# Mutating a minibinder against a transglycosylase SLT domain-containing protein

An arginine near the start of a short helix, with more arginines on either side, marked this site on a transglycosylase SLT domain-containing protein from a Gemmatimonadales bacterium. The binder was a helical miniprotein of 77 residues. All structures and binding effects described here were computed, not measured.

Target: MLSIVARSITFARPAAATSVPLVMMFSFAEVKPVAPAPASGDSTAVVPAAADTVSVAVAIPTAADSLVLESRLTRAELRPALEQYFGRFNNDPALVRQVARAVLREAERQNVAPSLIAAVLVTENTTLKPAAESSVGATGLMQVMPMHAGKLGCDSADLVDVDSNICHGTKILARNLRRTKSASTALLRYNGCVRGTNTPDCHRYPGRVLARAGRLRQEILAAVEPRGVEIVAMAER

Starting binder: MSKKERKKKIKELIKDQEEVVEETRQDFKKVLSQMLEAYEAGKLDEKALKLFLSRLEDISKMFEEDTEAFIRAMRKL

Predicted starting complex, target first:
Amino acid sequence: MLSIVARSITFARPAAATSVPLVMMFSFAEVKPVAPAPASGDSTAVVPAAADTVSVAVAIPTAADSLVLESRLTRAELRPALEQYFGRFNNDPALVRQVARAVLREAERQNVAPSLIAAVLVTENTTLKPAAESSVGATGLMQVMPMHAGKLGCDSADLVDVDSNICHGTKILARNLRRTKSASTALLRYNGCVRGTNTPDCHRYPGRVLARAGRLRQEILAAVEPRGVEIVAMAER
Amino acid sequence: MSKKERKKKIKELIKDQEEVVEETRQDFKKVLSQMLEAYEAGKLDEKALKLFLSRLEDISKMFEEDTEAFIRAMRKL
């Protein structure tokens, strides 16, 4: 019954050098950390599983601290806030639950913040229409181009399938995050703006997505505040 | 709903519930590891314990809700 569960946030007394107890850092090694994005300007969209590298970021409620706090939440803690969020855009509860679950699954698989995936999804498909198609053939919840269908190791090539589309879209987003120096550049690539095609004012796309992701992340953290805030406070001791 | 469509739906529901079970297991593992680390660090006081137990209760409640939804969906087929 009791399996190992490897994570804890316990903080040593901060001096100039942070000393996280070795046991806590060892526990982070059992979580699959994401390589930090270099030169992130605004906020990192990559879930920082960087407990191996920085224990100081855990205590302060900056944009980076908010990403670390989000990364500590379980799927059970995240899902109600995501269902509430997606429910603002579509009133089908079964669809809303399926989208939230798929976002959380792919967030964990790709080590991408759920708040960022959700922000891209709603920006690309505001009414959450699984069969949506753009004039250039971008398809479904995350507006995936057909040339990717079935080529990214997802279980299905059907881009109107909720789970398949979110798998494809999240893998493309994760690839862009790994290959670029900032979340803004990764988002420009996702939208296709880097080549100046498709939409007027597409240079504003990253700002819209990041603002939406930031608001959602704050809503998530507020929804779990009694647990999340106390965990951070405990760790600051 | 055709017999073929029903069989496909049953299979999808079961697979989806298997994922829920595994996700629940991982959530429990995460919190329990955090409790153990706090205990070993001498930081599992009464306040910390209450917080960890509340998180375990939330995981259990989510699993109960998912299981009830699964049972209801299966009964409609």

Each round mutated the binder and compared the result with the parent sequence, the best design up to then.

## Round 1: Phe19, Gly38, Thr52, Tyr55

With phenylalanine in place of Glu19, glycine in place of Ala38, threonine in place of Phe52 and tyrosine in place of Arg55, the design was predicted to bind much more weakly. It could not be placed reliably on the target. Glu19 and Arg55 had formed salt bridges with target Arg105 and Glu77, respectively, which neutral rings cannot reproduce.

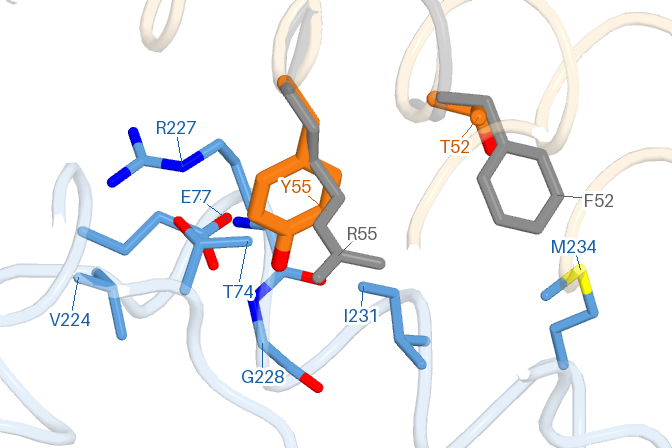
Tyrosine in place of Arg55 and threonine in place of Phe52 near target Glu77, Ile231 and Met234, with old side chains gray, new ones orange and target residues blue. In every panel, a dashed line is a polar contact in that particular model; only those that persist from model to model count as bonds in the text.

## Round 2: Glu27, Ala31, Val41, Phe51

Glutamate in place of Asp27, alanine in place of Val31, valine in place of Ala41 and phenylalanine in place of Leu51 gave much weaker predicted binding. Asp27 had hydrogen-bonded to the backbone of target Arg75 and Ala76. Lengthening it may have mattered, but the variant had no dependable pose to inspect.

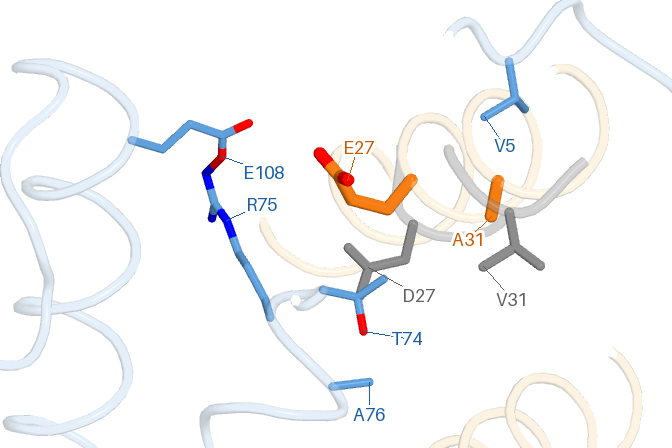
Glutamate in place of Asp27 and alanine in place of Val31, by target Thr74, Arg75 and Ala76.

## Round 3: Tyr27, Phe51, Glu52, Asp55

Tyrosine in place of Asp27, phenylalanine in place of Leu51, glutamate in place of Phe52 and aspartate in place of Arg55 also weakened predicted binding greatly, leaving the pose uncertain. In the parent's arrangement, Asp55 would have faced a like charge in target Glu77.

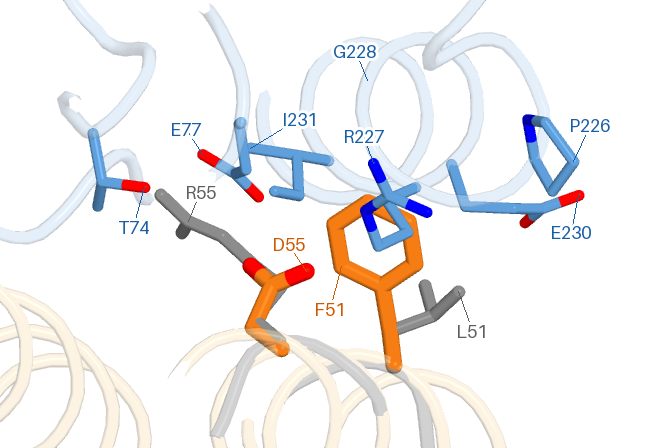
Aspartate in place of Arg55 and phenylalanine in place of Leu51, near target Glu77 and Glu230.

## Round 4: Leu28, Leu38, Asp40, Glu43

A variant with leucine in place of both Phe28 and Ala38, aspartate in place of Glu40 and glutamate in place of Lys43 was predicted to bind far more weakly. No trustworthy complex emerged. These positions had made little or no target contact, so the interface offered no explanation.

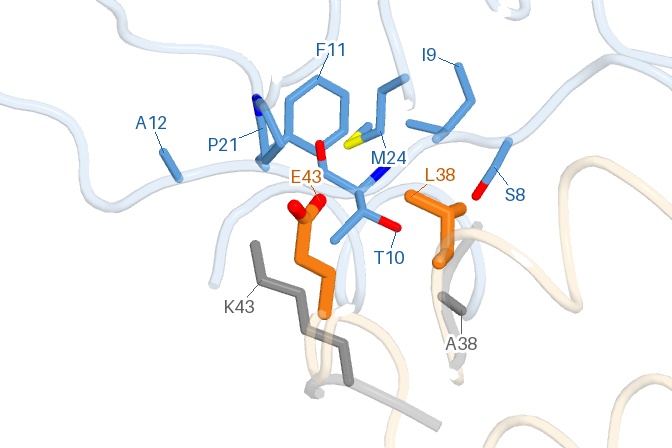
Glutamate in place of Lys43 and leucine in place of Ala38, with target Ile9, Phe11 and Met24.

## Round 5: Phe32, Arg40, Ile43, Ile62

Phenylalanine in place of Leu32, arginine in place of Glu40 and isoleucine in place of both Lys43 and Met62 cut predicted binding sharply, again without a reliable pose. Only Met62 had been well engaged, lying against target Ala76, Arg79 and Pro80. Branched isoleucine may have fitted there poorly.

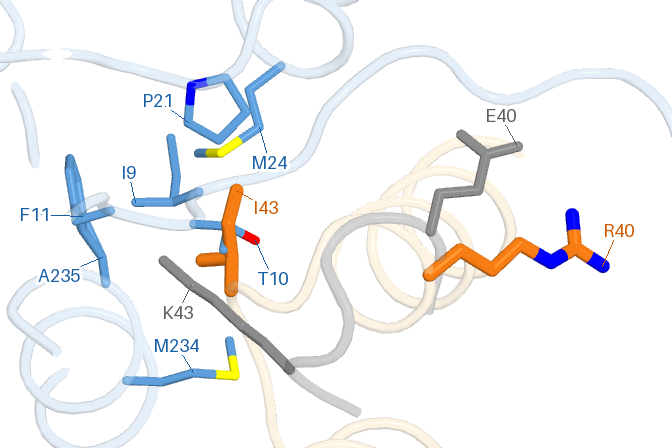
Isoleucine in place of Lys43 and arginine in place of Glu40, with target Phe11, Met234 and Ala235.

## Round 6: Thr27

Threonine in place of Asp27 was enough to make the design bind much more weakly in the prediction, with no clear placement. A carboxylate suits the exposed backbone NH groups at the start of a helix, here those of target Arg75 and Ala76. A neutral hydroxyl was probably a poor substitute.

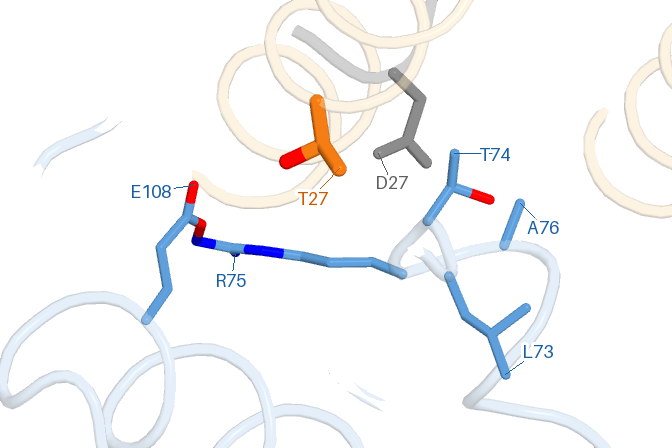
Threonine in place of Asp27, beside target Thr74, Arg75 and Ala76.

## Round 7: Thr66

With threonine in place of Asp66, the binder was predicted to bind much more tightly, and it became the parent sequence. Thr66 gave up the salt bridge with target Arg79 and made no lasting contact. The binder shifted, its Glu23 switched from target Arg75 to Arg79, and its Lys30 settled against target Leu73. The gain plausibly came from this repositioning.

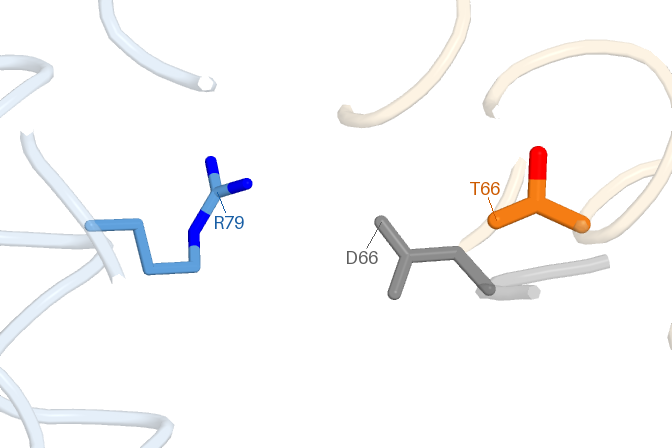
Threonine in place of Asp66, with target Arg79.

## Round 8: Tyr51

Tyrosine in place of Leu51, on the second helix, was predicted to bind more tightly and was kept. As the pose shifted, the ring retained leucine's contacts with target Arg227 and Glu230 and exchanged Met234 for Ile231. Its broad face may have covered this partly nonpolar patch better.

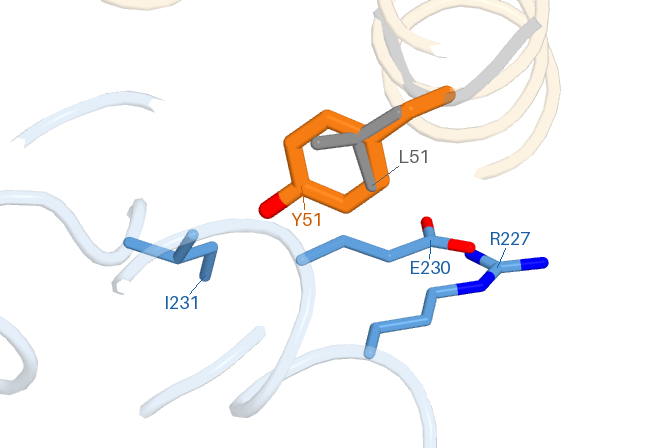
Tyrosine in place of Leu51, with target Arg227, Glu230 and Ile231.

## Round 9: Leu28, Glu29, Thr58, Asp66

Leucine in place of Phe28, glutamate in place of Lys29, threonine in place of Asp58 and aspartate in place of Thr66 together tightened predicted binding, and all were carried forward.

Positions 28 and 29 stayed off the interface. Thr58 traded a salt bridge with target Arg227 for packing against Ala76, while the restored Asp66 paired with target Arg79 and Arg97. In the shifted pose, binder Glu23 moved to target Arg101, and binder Gln26 hydrogen-bonded to target Arg75. No mutation could be credited alone, but the value of Asp66 apparently depended on its context.

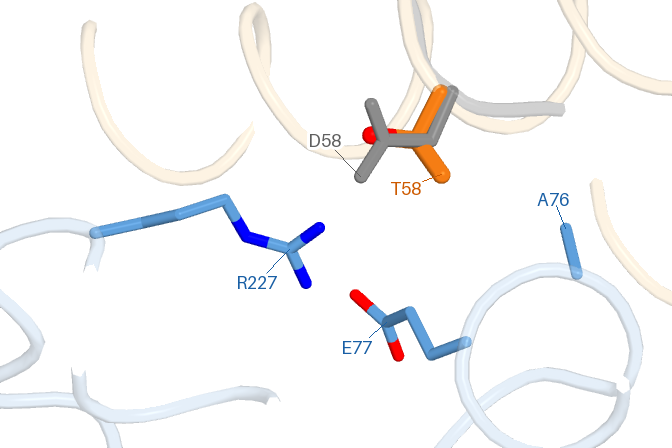
Threonine in place of Asp58, with target Ala76, Glu77 and Arg227.

## Round 10: Lys26, Tyr29, Tyr33, Phe62

Lysine in place of Gln26, tyrosine in place of both Glu29 and Ser33, and phenylalanine in place of Met62 yielded a design predicted to bind more weakly. Lys26 reached target Glu108 but replaced the hydrogen bond to Arg75 with a like-charge encounter. Phe62 lost contact with target Arg79. Either loss may have outweighed the new salt bridges.

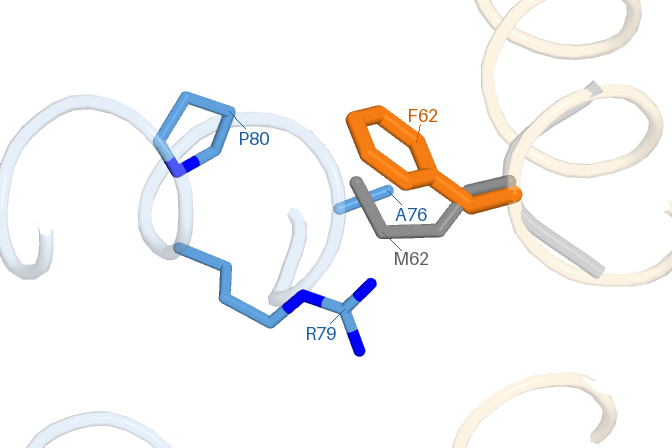
Phenylalanine in place of Met62, with target Ala76, Arg79 and Pro80.

## Round 11: Trp20

Predicted binding weakened with tryptophan in place of Val20. The large ring rested on target Arg101, which valine had only grazed, but the pose moved and binder Asp16 lost its salt bridge with target Arg97. The added packing seemingly did not repay that loss.

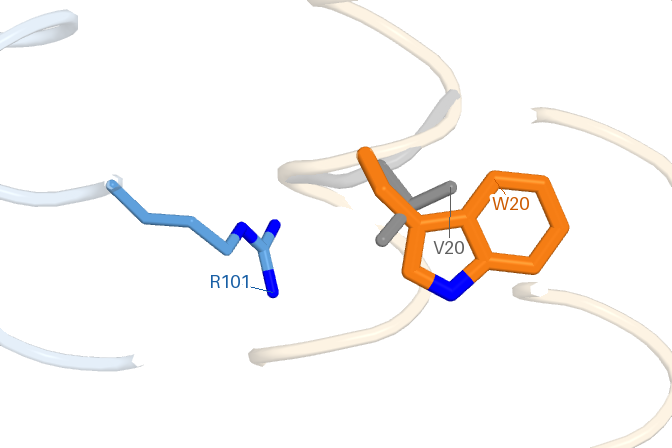
Tryptophan in place of Val20, with target Arg101.

## Round 12: Ser23, Glu27, His29, His51

Serine in place of Glu23, glutamate in place of Asp27 and histidine in place of both Glu29 and Tyr51 led to far weaker predicted binding. Glu27 preserved the backbone hydrogen bonds, but Ser23 lost the salt bridge with target Arg101, and the smaller His51 left target Met234. Binder Asp16 also parted from target Arg97, so the cost may have been shared.

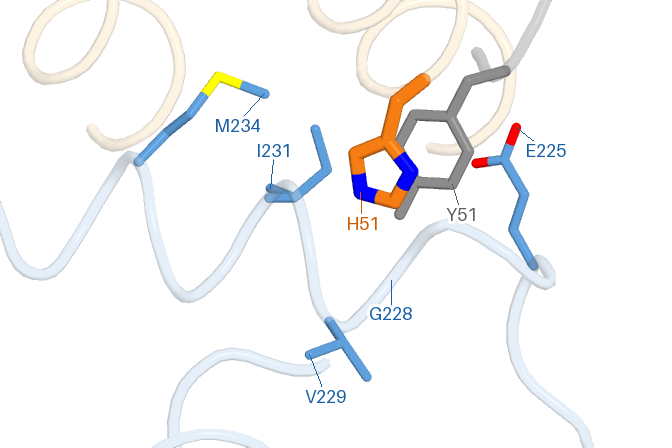
Histidine in place of Tyr51, with target Gly228, Ile231 and Met234.

## Round 13: Tyr16, Leu51, Tyr52, Glu55

Given tyrosine in place of both Asp16 and Phe52, leucine in place of Tyr51 and glutamate in place of Arg55, the binder was predicted to bind much more weakly. Tyr16 forfeited the salt bridges with target Arg97 and Arg101, Leu51 left target Ile231 and Met234, and Glu55 put a negative charge beside target Glu77. New hydrogen bonds apparently could not compensate.

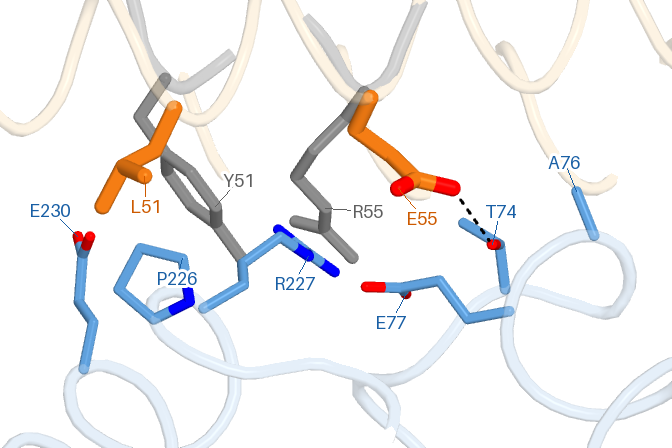
Glutamate in place of Arg55 and leucine in place of Tyr51, with target Thr74, Glu77 and Pro226.

## Round 14: Trp38

Tryptophan in place of Ala38 weakened predicted binding drastically, and no credible pose remained. Alanine had made no lasting target contact, but so large a replacement may have crowded the target or the binder's own helices.

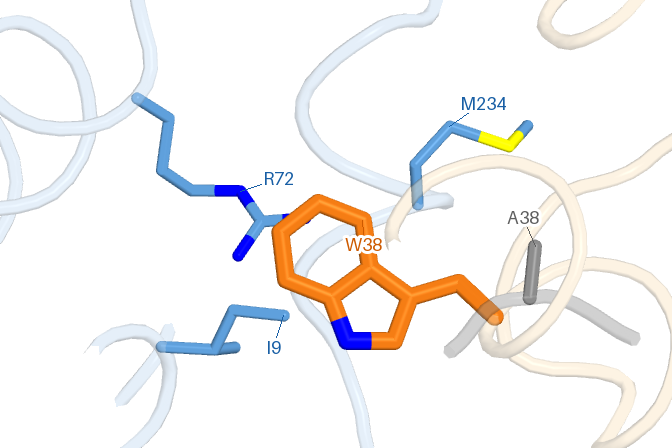
Tryptophan in place of Ala38, with target Ile9, Arg72 and Met234.

## Round 15: Val59

Valine in place of Ile59 left predicted binding about the same, and the parent sequence stayed. Isoleucine had brushed target Thr74 and Ala76, while valine packed against Thr74 after a shift. Either nonpolar side chain seemed adequate.

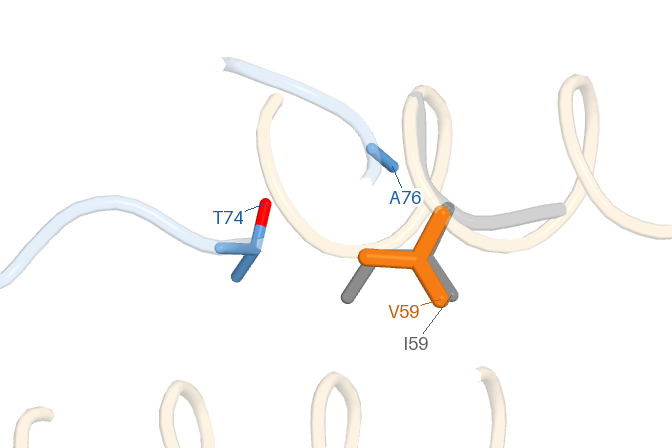
Valine in place of Ile59, with target Thr74 and Ala76.

## Round 16: Ser38

Serine in place of Ala38 made little difference to predicted binding and was not kept. It just skimmed target Ala235. Set beside the tryptophan result, this suggested a position with little spare room.

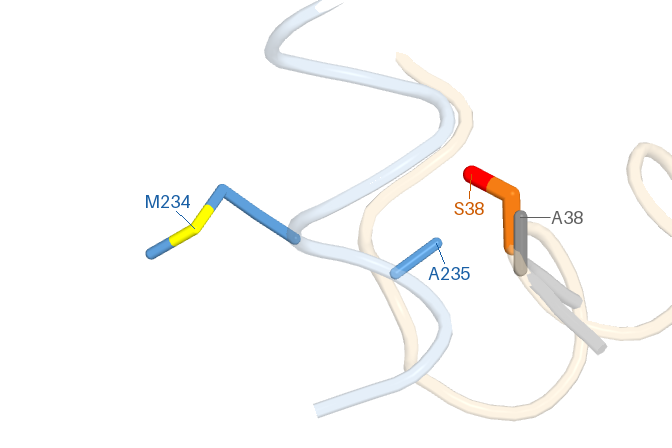
Serine in place of Ala38, with target Met234 and Ala235.

## Round 17: Leu23, Lys37, Met51, Glu59

Leucine in place of Glu23, lysine in place of Glu37, methionine in place of Tyr51 and glutamate in place of Ile59 were together predicted to weaken binding greatly. The pose was unresolved. Glu23 and Glu37 had paired with target Arg101 and Arg72, respectively, so removing one charge and reversing the other was a plausible cause.

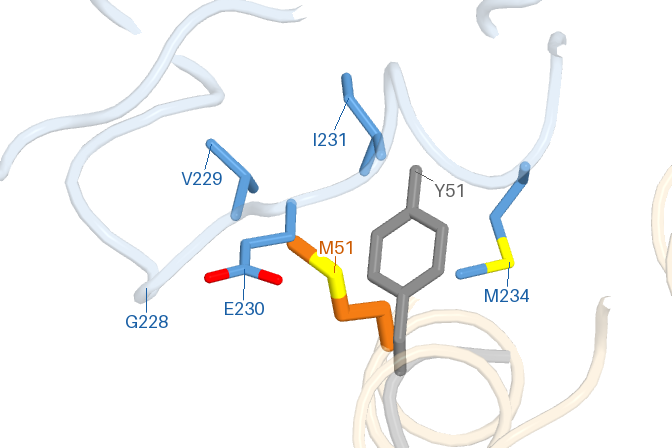
Methionine in place of Tyr51, with target Glu230, Ile231 and Met234.

## Round 18: Tyr30, Phe33, Ala43, Thr59

With tyrosine in place of Lys30, phenylalanine in place of Ser33, alanine in place of Lys43 and threonine in place of Ile59, predicted binding was far weaker. Tyr30 held on to target Ser71 and Arg72 but lost the backbone hydrogen bond to Leu73 and the packing against Leu73 and Thr74. Flexible lysine probably followed this stretch better, though its role was not isolated.

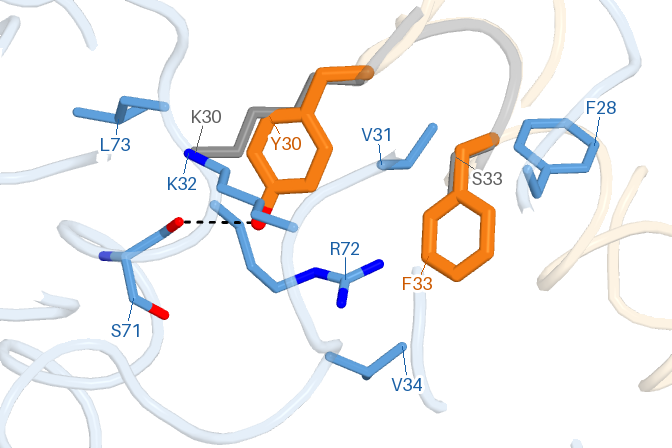
Tyrosine in place of Lys30 and phenylalanine in place of Ser33, with target Phe28, Ser71, Arg72 and Leu73.

## The resulting design

The best design came from round 9 and was predicted to bind much more tightly than the starting binder, with a confidently modelled interface. It differed from the start at Leu28, Glu29, Tyr51 and Thr58.

Final binder: MSKKERKKKIKELIKDQEEVVEETRQDLEKVLSQMLEAYEAGKLDEKALKYFLSRLETISKMFEEDTEAFIRAMRKL

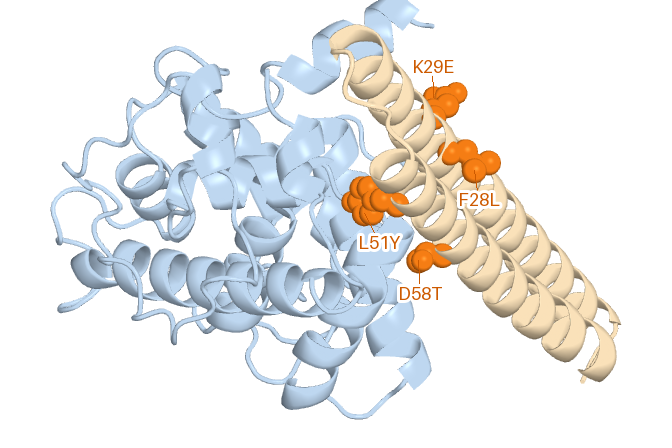
The final complex, with the target pale blue, the binder pale orange and side chains that differ from the start as orange spheres.

## What the target wants

The predictions favored a binder that gripped the target backbone from Ser71 to Ala76, using a carboxylate at Asp27 and hydrogen-bond donors at Lys30, Gln34 and Arg55. Around this grip, the binder's acidic Asp16, Glu23, Glu37 and Asp66 met target Arg72, Arg79, Arg97 and Arg101, although position 66 did not always benefit from a charge. Binder Gln26 offered target Arg75 a neutral partner, and binder Arg55 balanced target Glu77.

For packing, they favored tyrosine at binder position 51 against target Ile231 and Met234, with Thr58 and the flexible Met62 over target Ala76.

Single mutations argued against threonine at binder position 27 and tryptophan at 20 or 38. Less certainly, combined mutations argued against an acid at 55, a positive charge at 26 or 37, a ring at 30, and losing the acids at 16 or 23.